Engineer: The site on this phage gp6-like head-tail connector protein mixes greasy helical surface with exposed arginines. How does a small binder cover the one while satisfying the other?

The target is: MLDPIDLVTLEAAKRRLRILHDDEDDSIQDMVTEASAAIIDYVKLDDDELAALSGIQQHTARLACLNLVKWLYNDKDGQLGVKVASGYLPESVTMGLHRIRMPALA

The 77-residue starting minibinder is: SSPKKALAFYRKNVKGNEKLFEEAKQIAKKSKYGNLVEIQIGEFTVYFFFDDDLNIEAIYLQAKNGKEYEASELEKL

A model of the two together, with the target as the first chain:
């Protein structure tokens, strides 16, 4: 079983969603975990590379994660969640992540 | 290149600078992802991180030598 790395806290996600109650905590936490895993997989960084991200790069990843959580939370029909589960990420999420990826020089 | 120099720069050039903030917001609006804007000001690059409502989530200053200073941490000095 993989140990997921949560890029944002449940509290940060709830603040972005403007949720003051605790009734959806388990669901929102699942979205945070799923979004974090999707972002980390997209950037293809190992644990050492993730730990070496600069503060600006870490904040970029965190912002992308919050954007994806908000997408998942507002997906009341579940159609977008199915696409994310199959590996699709919205362009608004992936465009920000290009600042983290370091292309290999040929 | 020092926390005190970065704090002085932030307070003089960034904090409360409505023109700079509005410029950053306009850049964010034109971007499809609308969430990270960088602007070179003097010896620092200023990074703005926005939420979906274009509220500031974080501001960083990066010196020429690559050292980073988060504005909220600078204000604690």
């Amino acid at each position: 079983m993989l140990d997921p790395i949560d890029l944002v806290t449940l509290e940060a996600a709830k603040r972005r969603l403007r949720i003051l109650h605790d009734d959806e905590d388990d669901s929102i936490q699942d979205m945070v975990t799923e979004a974090s895993a999707a972002i980390i997989d997209y950037v293809k960084l190992d644990d050492d590379e993730l730990a070496a991200l600069s503060g600006i790069q870490q904040h970029t990843a965190r912002l992308a994660c919050l954007n994806l959580v908000k997408w998942l939370y507002n997906d009341k029909d579940g159609q977008l969640g199915v696409k994310v589960a199959s590996g699709y990420l919205p362009e608004s999420v992936t465009m920000g992540l290009h600042r983290i990826r370091m292309p290999a020089l040929a | 290149s020092s926390p005190k120099k970065a704090l002085a720069f932030y307070r003089k050039n960034v904090k409360g600078n409505e023109k700079l903030f509005e410029e950053a917001k306009q850049i964010a609006k034109k971007s499809k992802y609308g969430n990270l804007v960088e602007i070179q000001i003097g010896e620092f690059t200023v990074y703005f991180f926005f939420d979906d409502d274009l509220n500031i989530e974080a501001i960083y200053l990066q010196a020429k030598n690559g050292k980073e200073y988060e504005a909220s941490e600078l204000e604690k000095l």

Analyst: It starts with strand residues lying against target I56 and H59, and loops reaching target M95 and R18. Every structure and binding change here is computed from predicted interfaces, and none is measured. Each variant is compared with the template, the best design so far.

Engineer: Binder strand residue A58 touches target H59, while E68 rests on target I56 and hydrogen-bonds to S54 and the G55 and I56 backbone. Are A58K and E68Q a help, a hindrance or neither?

Analyst: A predicted hindrance, with no reliable pose. Glutamine lacks the charge that may suit those backbone groups, but the lysine could also be responsible.

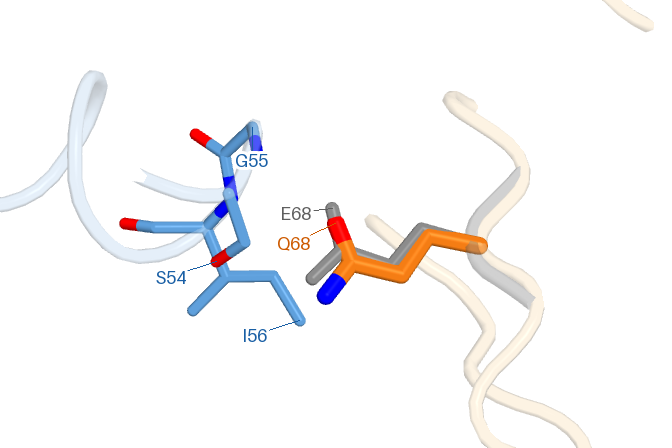
E68Q on the earlier pose, near target S54, G55 and I56, with the old side chain gray, the new one orange and target residues blue. Each close-up shows one of several predicted models, with close polar atoms joined by dashes; the description keeps to bonds found in a majority of the models.

Engineer: Binder loop residues K32 and N35 graze the target, at S92 and at L63 and N67 respectively. Should K32L and N35R, with E68R at the hydrogen-bonding position, bind worse than the template?

Analyst: Yes, worse in the prediction, and the placement is uncertain. Arginine cannot accept hydrogen bonds as glutamate does, though any of the three could contribute.

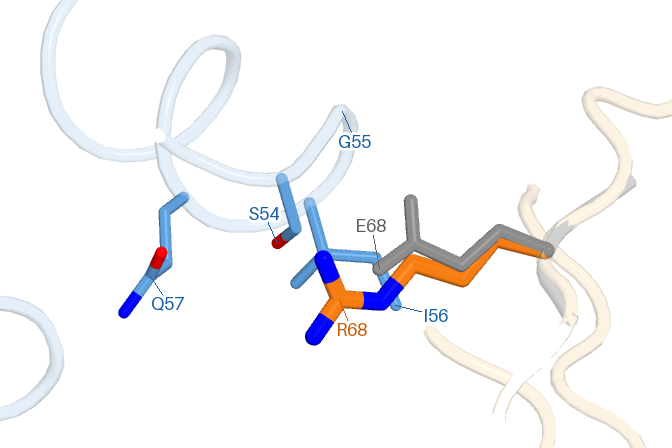
E68R on the earlier pose, near target S54, G55 and I56.

Engineer: In the binder's strands, F49 sits against target I56 and H59, and E57 has no lasting contact. Does F49S with E57I gain affinity?

Analyst: No, predicted affinity falls, and no dependable complex emerges. Losing the ring probably leaves a hollow, although E57I is not separated from it.

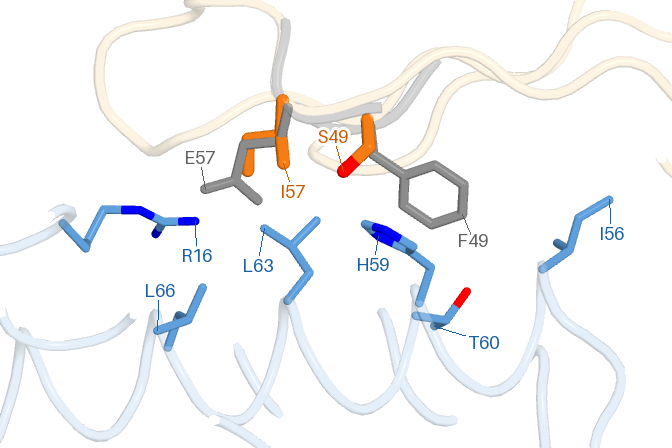
F49S and E57I on the earlier pose, with target I56, H59, T60 and L63.

Engineer: What is the verdict on D51E, in a binder loop without steady contact, plus A58H beside target H59 and E68D at target S54 to I56?

Analyst: Neither help nor hindrance by prediction, so the template stays. Binder E51 remains unengaged, H58 touches target H59, and D68 keeps the glutamate's hydrogen bonds. A shorter carboxylate appears adequate here.

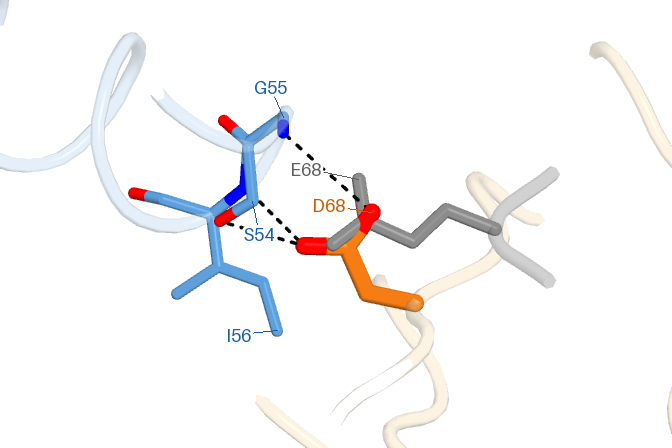
E68D beside target S54, G55 and I56.

Engineer: Binder Q62, on a strand, leans on target I56. Should Q62N bind worse?

Analyst: No, it should bind about the same, and it is not kept. Asparagine still reaches target I56, suggesting either amide length serves. Elsewhere, binder D52 meets target R16.

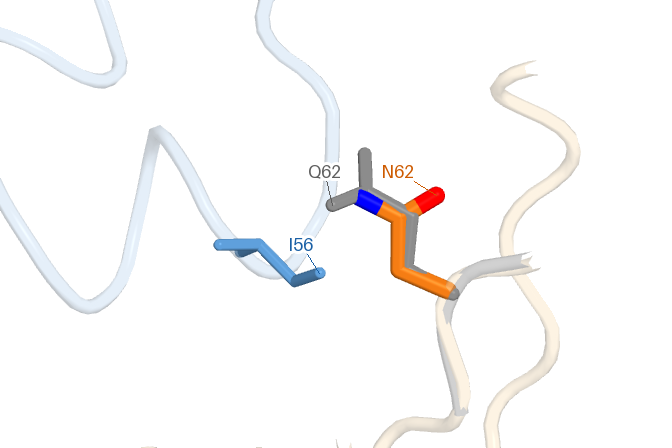
Q62N beside target I56, with the old binder laid onto the new pose.

Engineer: Binder Y33, in a loop, touches target M95, and Y47, on a strand, touches target I56. Are Y33F and Y47F gain-of-affinity substitutions?

Analyst: Yes, modelled affinity improves, and both enter the template. Binder F47 stays on target I56, while F33 now nestles among target T60, L63, A64 and G96. Without a hydroxyl to bury, the ring may settle more easily between helices, but neither substitution is tested alone.

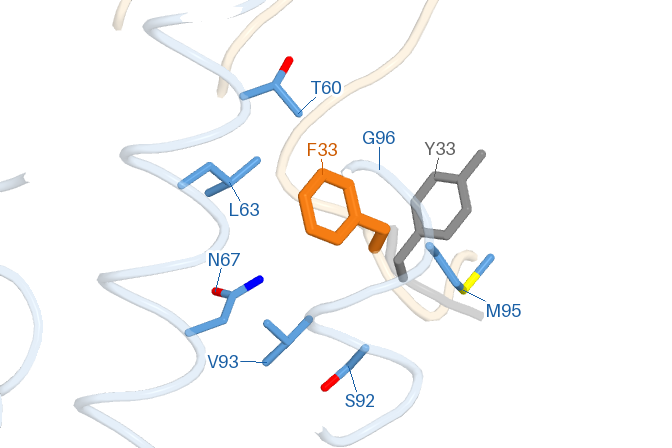
Y33F among target T60, L63, M95 and G96.

Engineer: Binder D52 now forms salt bridges with target R16 and K70. How do you judge D52W, combined with F49K at target I56 and H59 and E68Y at target S54 to I56?

Analyst: A large predicted hindrance, without a credible pose. Two carboxylates vanish and a charge replaces a packing ring, so there are several plausible causes.

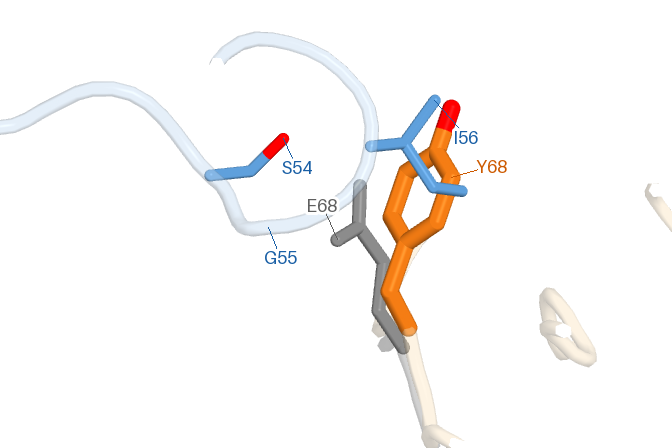
E68Y on the earlier pose, near target S54, G55 and I56.

Engineer: Binder strand residue Y60 covers target G55, I56 and H59, and hydrogen-bonds to that histidine. Should Y60E bind worse?

Analyst: Yes, it is expected to bind worse. Glutamate retains only the contact with target I56, presumably lacking the breadth to cover this stretch of helix.

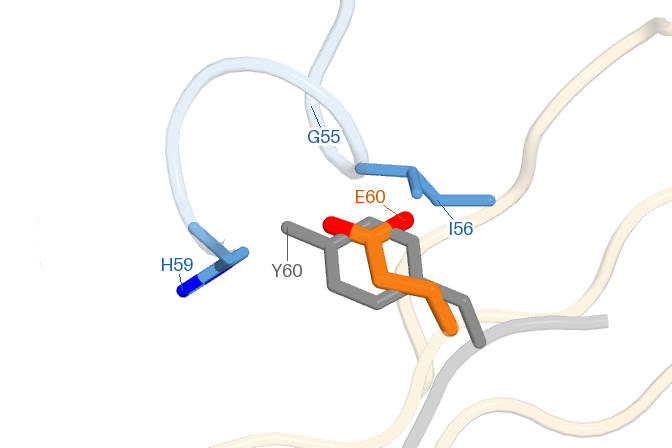
Y60E beside target G55, I56 and H59.

Engineer: Binder A58 now only brushes target H59, and K64 in a loop and G66 on a strand have no steady partners. Do A58N, K64M and G66W raise affinity?

Analyst: No, computed affinity drops sharply, and the pose is unresolved. The old contacts explain little. Replacing glycine with tryptophan might strain the binder's fold.

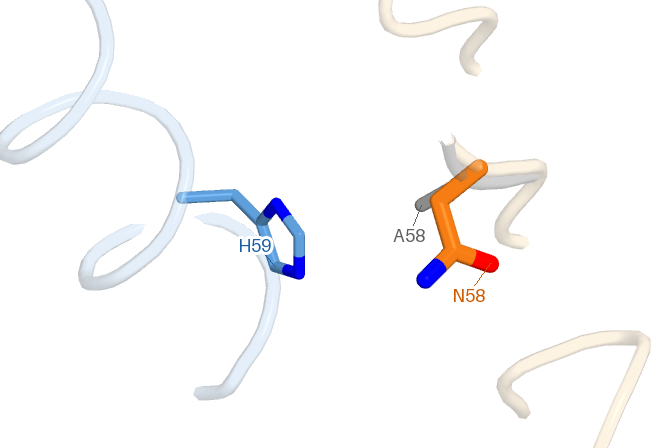
A58N on the earlier pose, near target H59.

Engineer: And A58T alone, at that same light contact with target H59: help or hindrance?

Analyst: Neither, as modelled, so alanine stays. Threonine meets target H59 more fully, and binder K32 picks up target S92, but the extra contact seems to earn nothing.

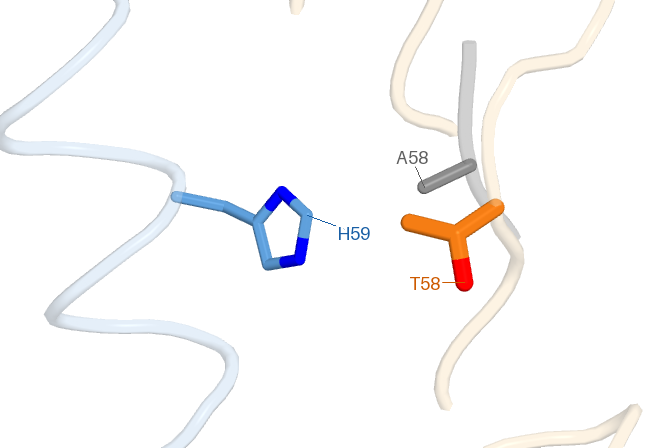
A58T beside target H59.

Engineer: Should F49L, replacing the binder ring against target I56 and H59, bind worse than the template?

Analyst: Yes, far worse by prediction, with no trustworthy placement. This substitution stands alone, so hydrophobicity is apparently not enough. The ring's size and flatness probably matter, which also fits the serine and lysine variants.

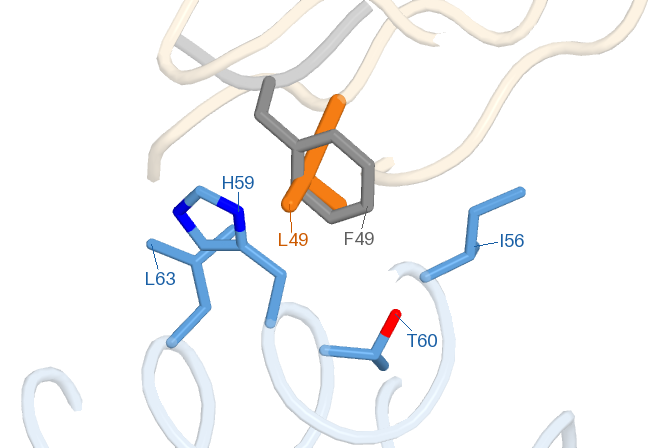
F49L near target I56, H59, T60 and L63.

Engineer: Is Y60S, replacing the binder tyrosine over target G55, I56 and H59, a gain-of-affinity substitution?

Analyst: No, predicted affinity falls steeply, and no convincing pose remains. Serine keeps a hydroxyl but has little reach. As with glutamate, the missing ring is the likely cause.

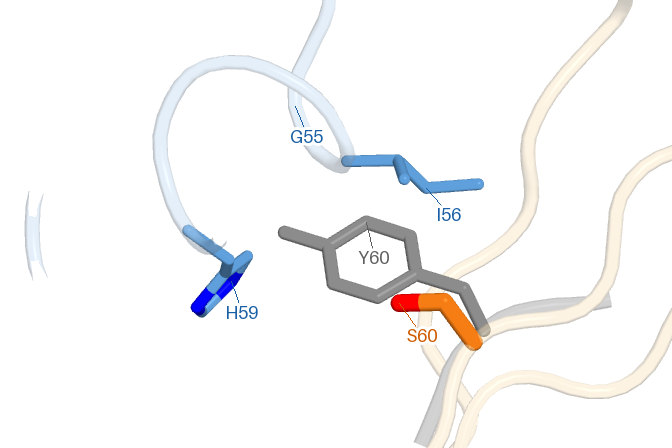
Y60S near target G55, I56 and H59.

Engineer: Binder F33 contacts target T60, L63, A64 and G96, and strand residue E38 forms a salt bridge with target R99. What is your verdict on F33I with E38K?

Analyst: A hindrance in the model, with the binding geometry in doubt. Isoleucine may fill the ring's space poorly, and lysine may repel the arginine. Either could suffice.

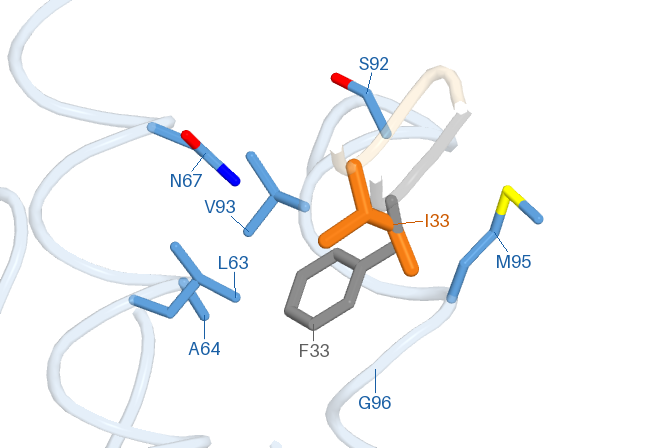
F33I near target L63, A64, M95 and G96.

Engineer: Binder loop residue N65 has no regular target contact. Should N65I bind worse?

Analyst: Yes, worse according to the prediction. Isoleucine finds no steady partner either, and binder D52 even gains a backbone hydrogen bond to target R18, so the contacts do not explain the loss. Asparagine may suit the loop's shape better.

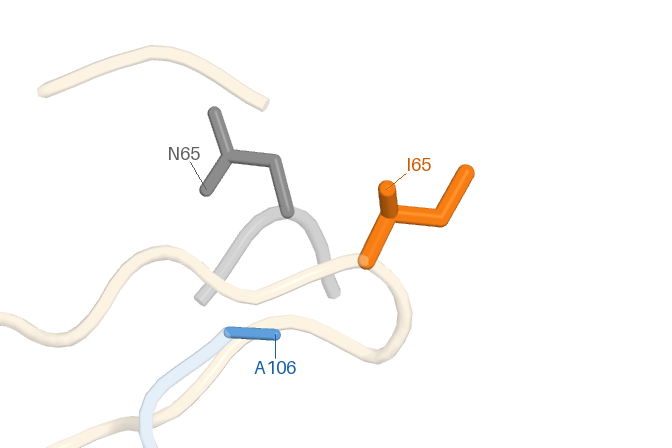
N65I with target A106.

Engineer: P3, in the binder's first helix, also lacks a steady contact. Does P3E increase affinity?

Analyst: Yes, computed affinity rises, and E3 joins the template. It has no steady contact itself. Elsewhere, binder N35 hydrogen-bonds to target N67 and F49 reaches target T60, while Q62 leaves target I56. The effect looks indirect, perhaps through the helix or overall charge.

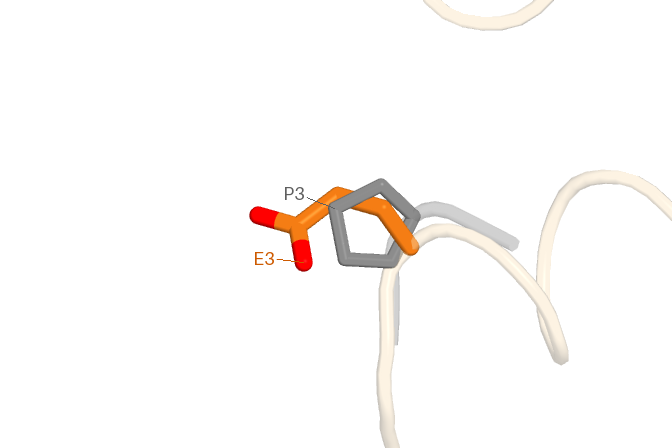
P3E, with no target residue close enough to draw.

Engineer: Binder strand residue F50 skims target L63, Y60 lies on target G55 and I56, and E68 hydrogen-bonds to target S54 to I56. Are F50Y, Y60R and E68D a help or a hindrance?

Analyst: A large predicted hindrance. Yet all three keep those contacts, binder D68 adds packing on target G55, and binder L36 and Q62 gain target T60 and I56. Contacts do not account for it. Since E68D is tolerated earlier and other Y60 replacements fare badly, I suspect the arginine, without excluding F50Y.

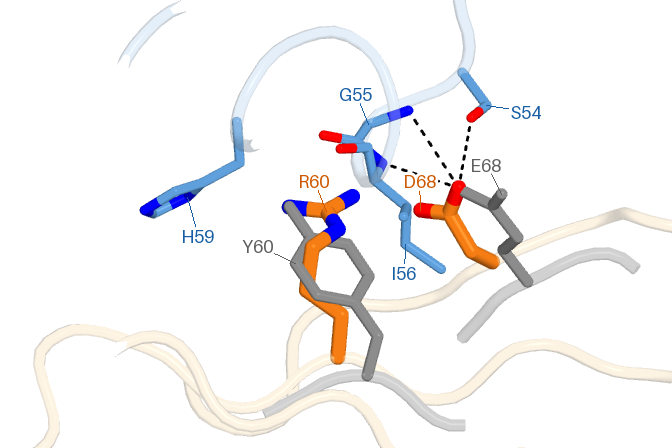
E68D and Y60R beside target S54, G55, I56 and H59.

Engineer: Binder K29, in the second helix, and V37 and E70, on strands, have no persistent target contacts. Should K29L, V37A and E70K together bind worse?

Analyst: No, they should bind better, and all three pass into the template. None engages the target steadily. Binder F33 and D52 gain backbone hydrogen bonds to target N67 and R18 respectively, and F47 reaches target R99. Binder K32, N35 and L36 lose their respective links to target E91, N67 and R99. The binder may seat differently, but no single substitution can be credited.

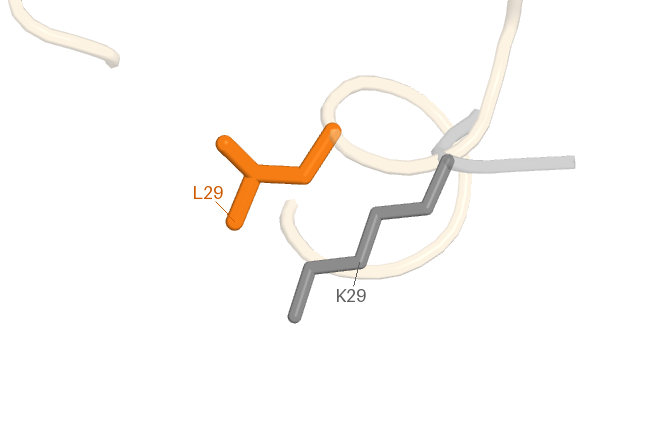
K29L, with no target residue close enough to draw.

Engineer: Binder F33 now touches target T60, L63, A64, M95 and G96, besides its backbone bond to N67, and A58 still grazes target H59. Does F33S with A58T gain affinity?

Analyst: No, predicted affinity is greatly reduced. Binder S33 only skims target N67, S92 and M95. Binder T58 meets target H59 and K32 gains target E91 and S92, while D52 loses its backbone bond to target R18. A58T alone is neutral on an earlier template, so the lost ring is the likely cause.

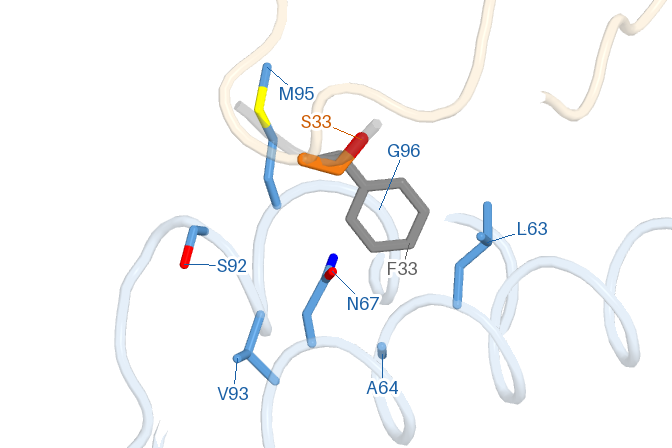
F33S near target L63, N67, S92 and M95.

Engineer: Which design comes out best overall?

Analyst: The one carrying P3E, K29L, Y33F, V37A, Y47F and E70K. It is predicted to bind far better than the start, with a confidently modelled interface.

Its sequence is: SSEKKALAFYRKNVKGNEKLFEEAKQIALKSKFGNLAEIQIGEFTVFFFFDDDLNIEAIYLQAKNGKEYKASELEKL

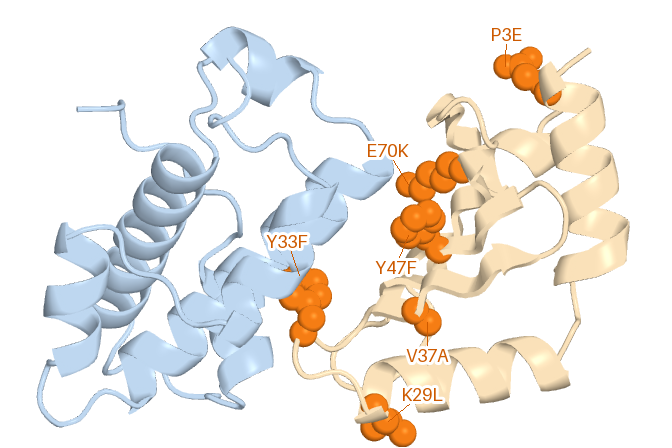
The final complex, with the target pale blue, the binder pale orange and side chains that differ from the start as orange spheres.

Engineer: What does this target want from a binder?

Analyst: The predictions favor aromatic rings against its helices. Binder F33 sits among target T60, L63, A64, M95 and G96, F49 covers target I56, H59 and L63, and F47 spans target I56 and R99. Binder Y60 lies over target G55 and I56 and hydrogen-bonds to H59.

Around them, the favored design places carboxylates: binder E68 at target S54 and the adjoining backbone, D52 at target R16, D53 at target R18 and E38 at target R99. Their individual worth is less certain, since none is replaced alone. Aspartate can apparently serve at binder position 68, threonine at 58 and asparagine at 62.

The predictions argue against shrinking the rings at binder positions 33, 49 and 60, even to aliphatic residues at 33 or 49, and against variants that remove or reverse the interface's acidic charges. Positions without target contacts also deserve care, because substitutions there move predicted binding in both directions.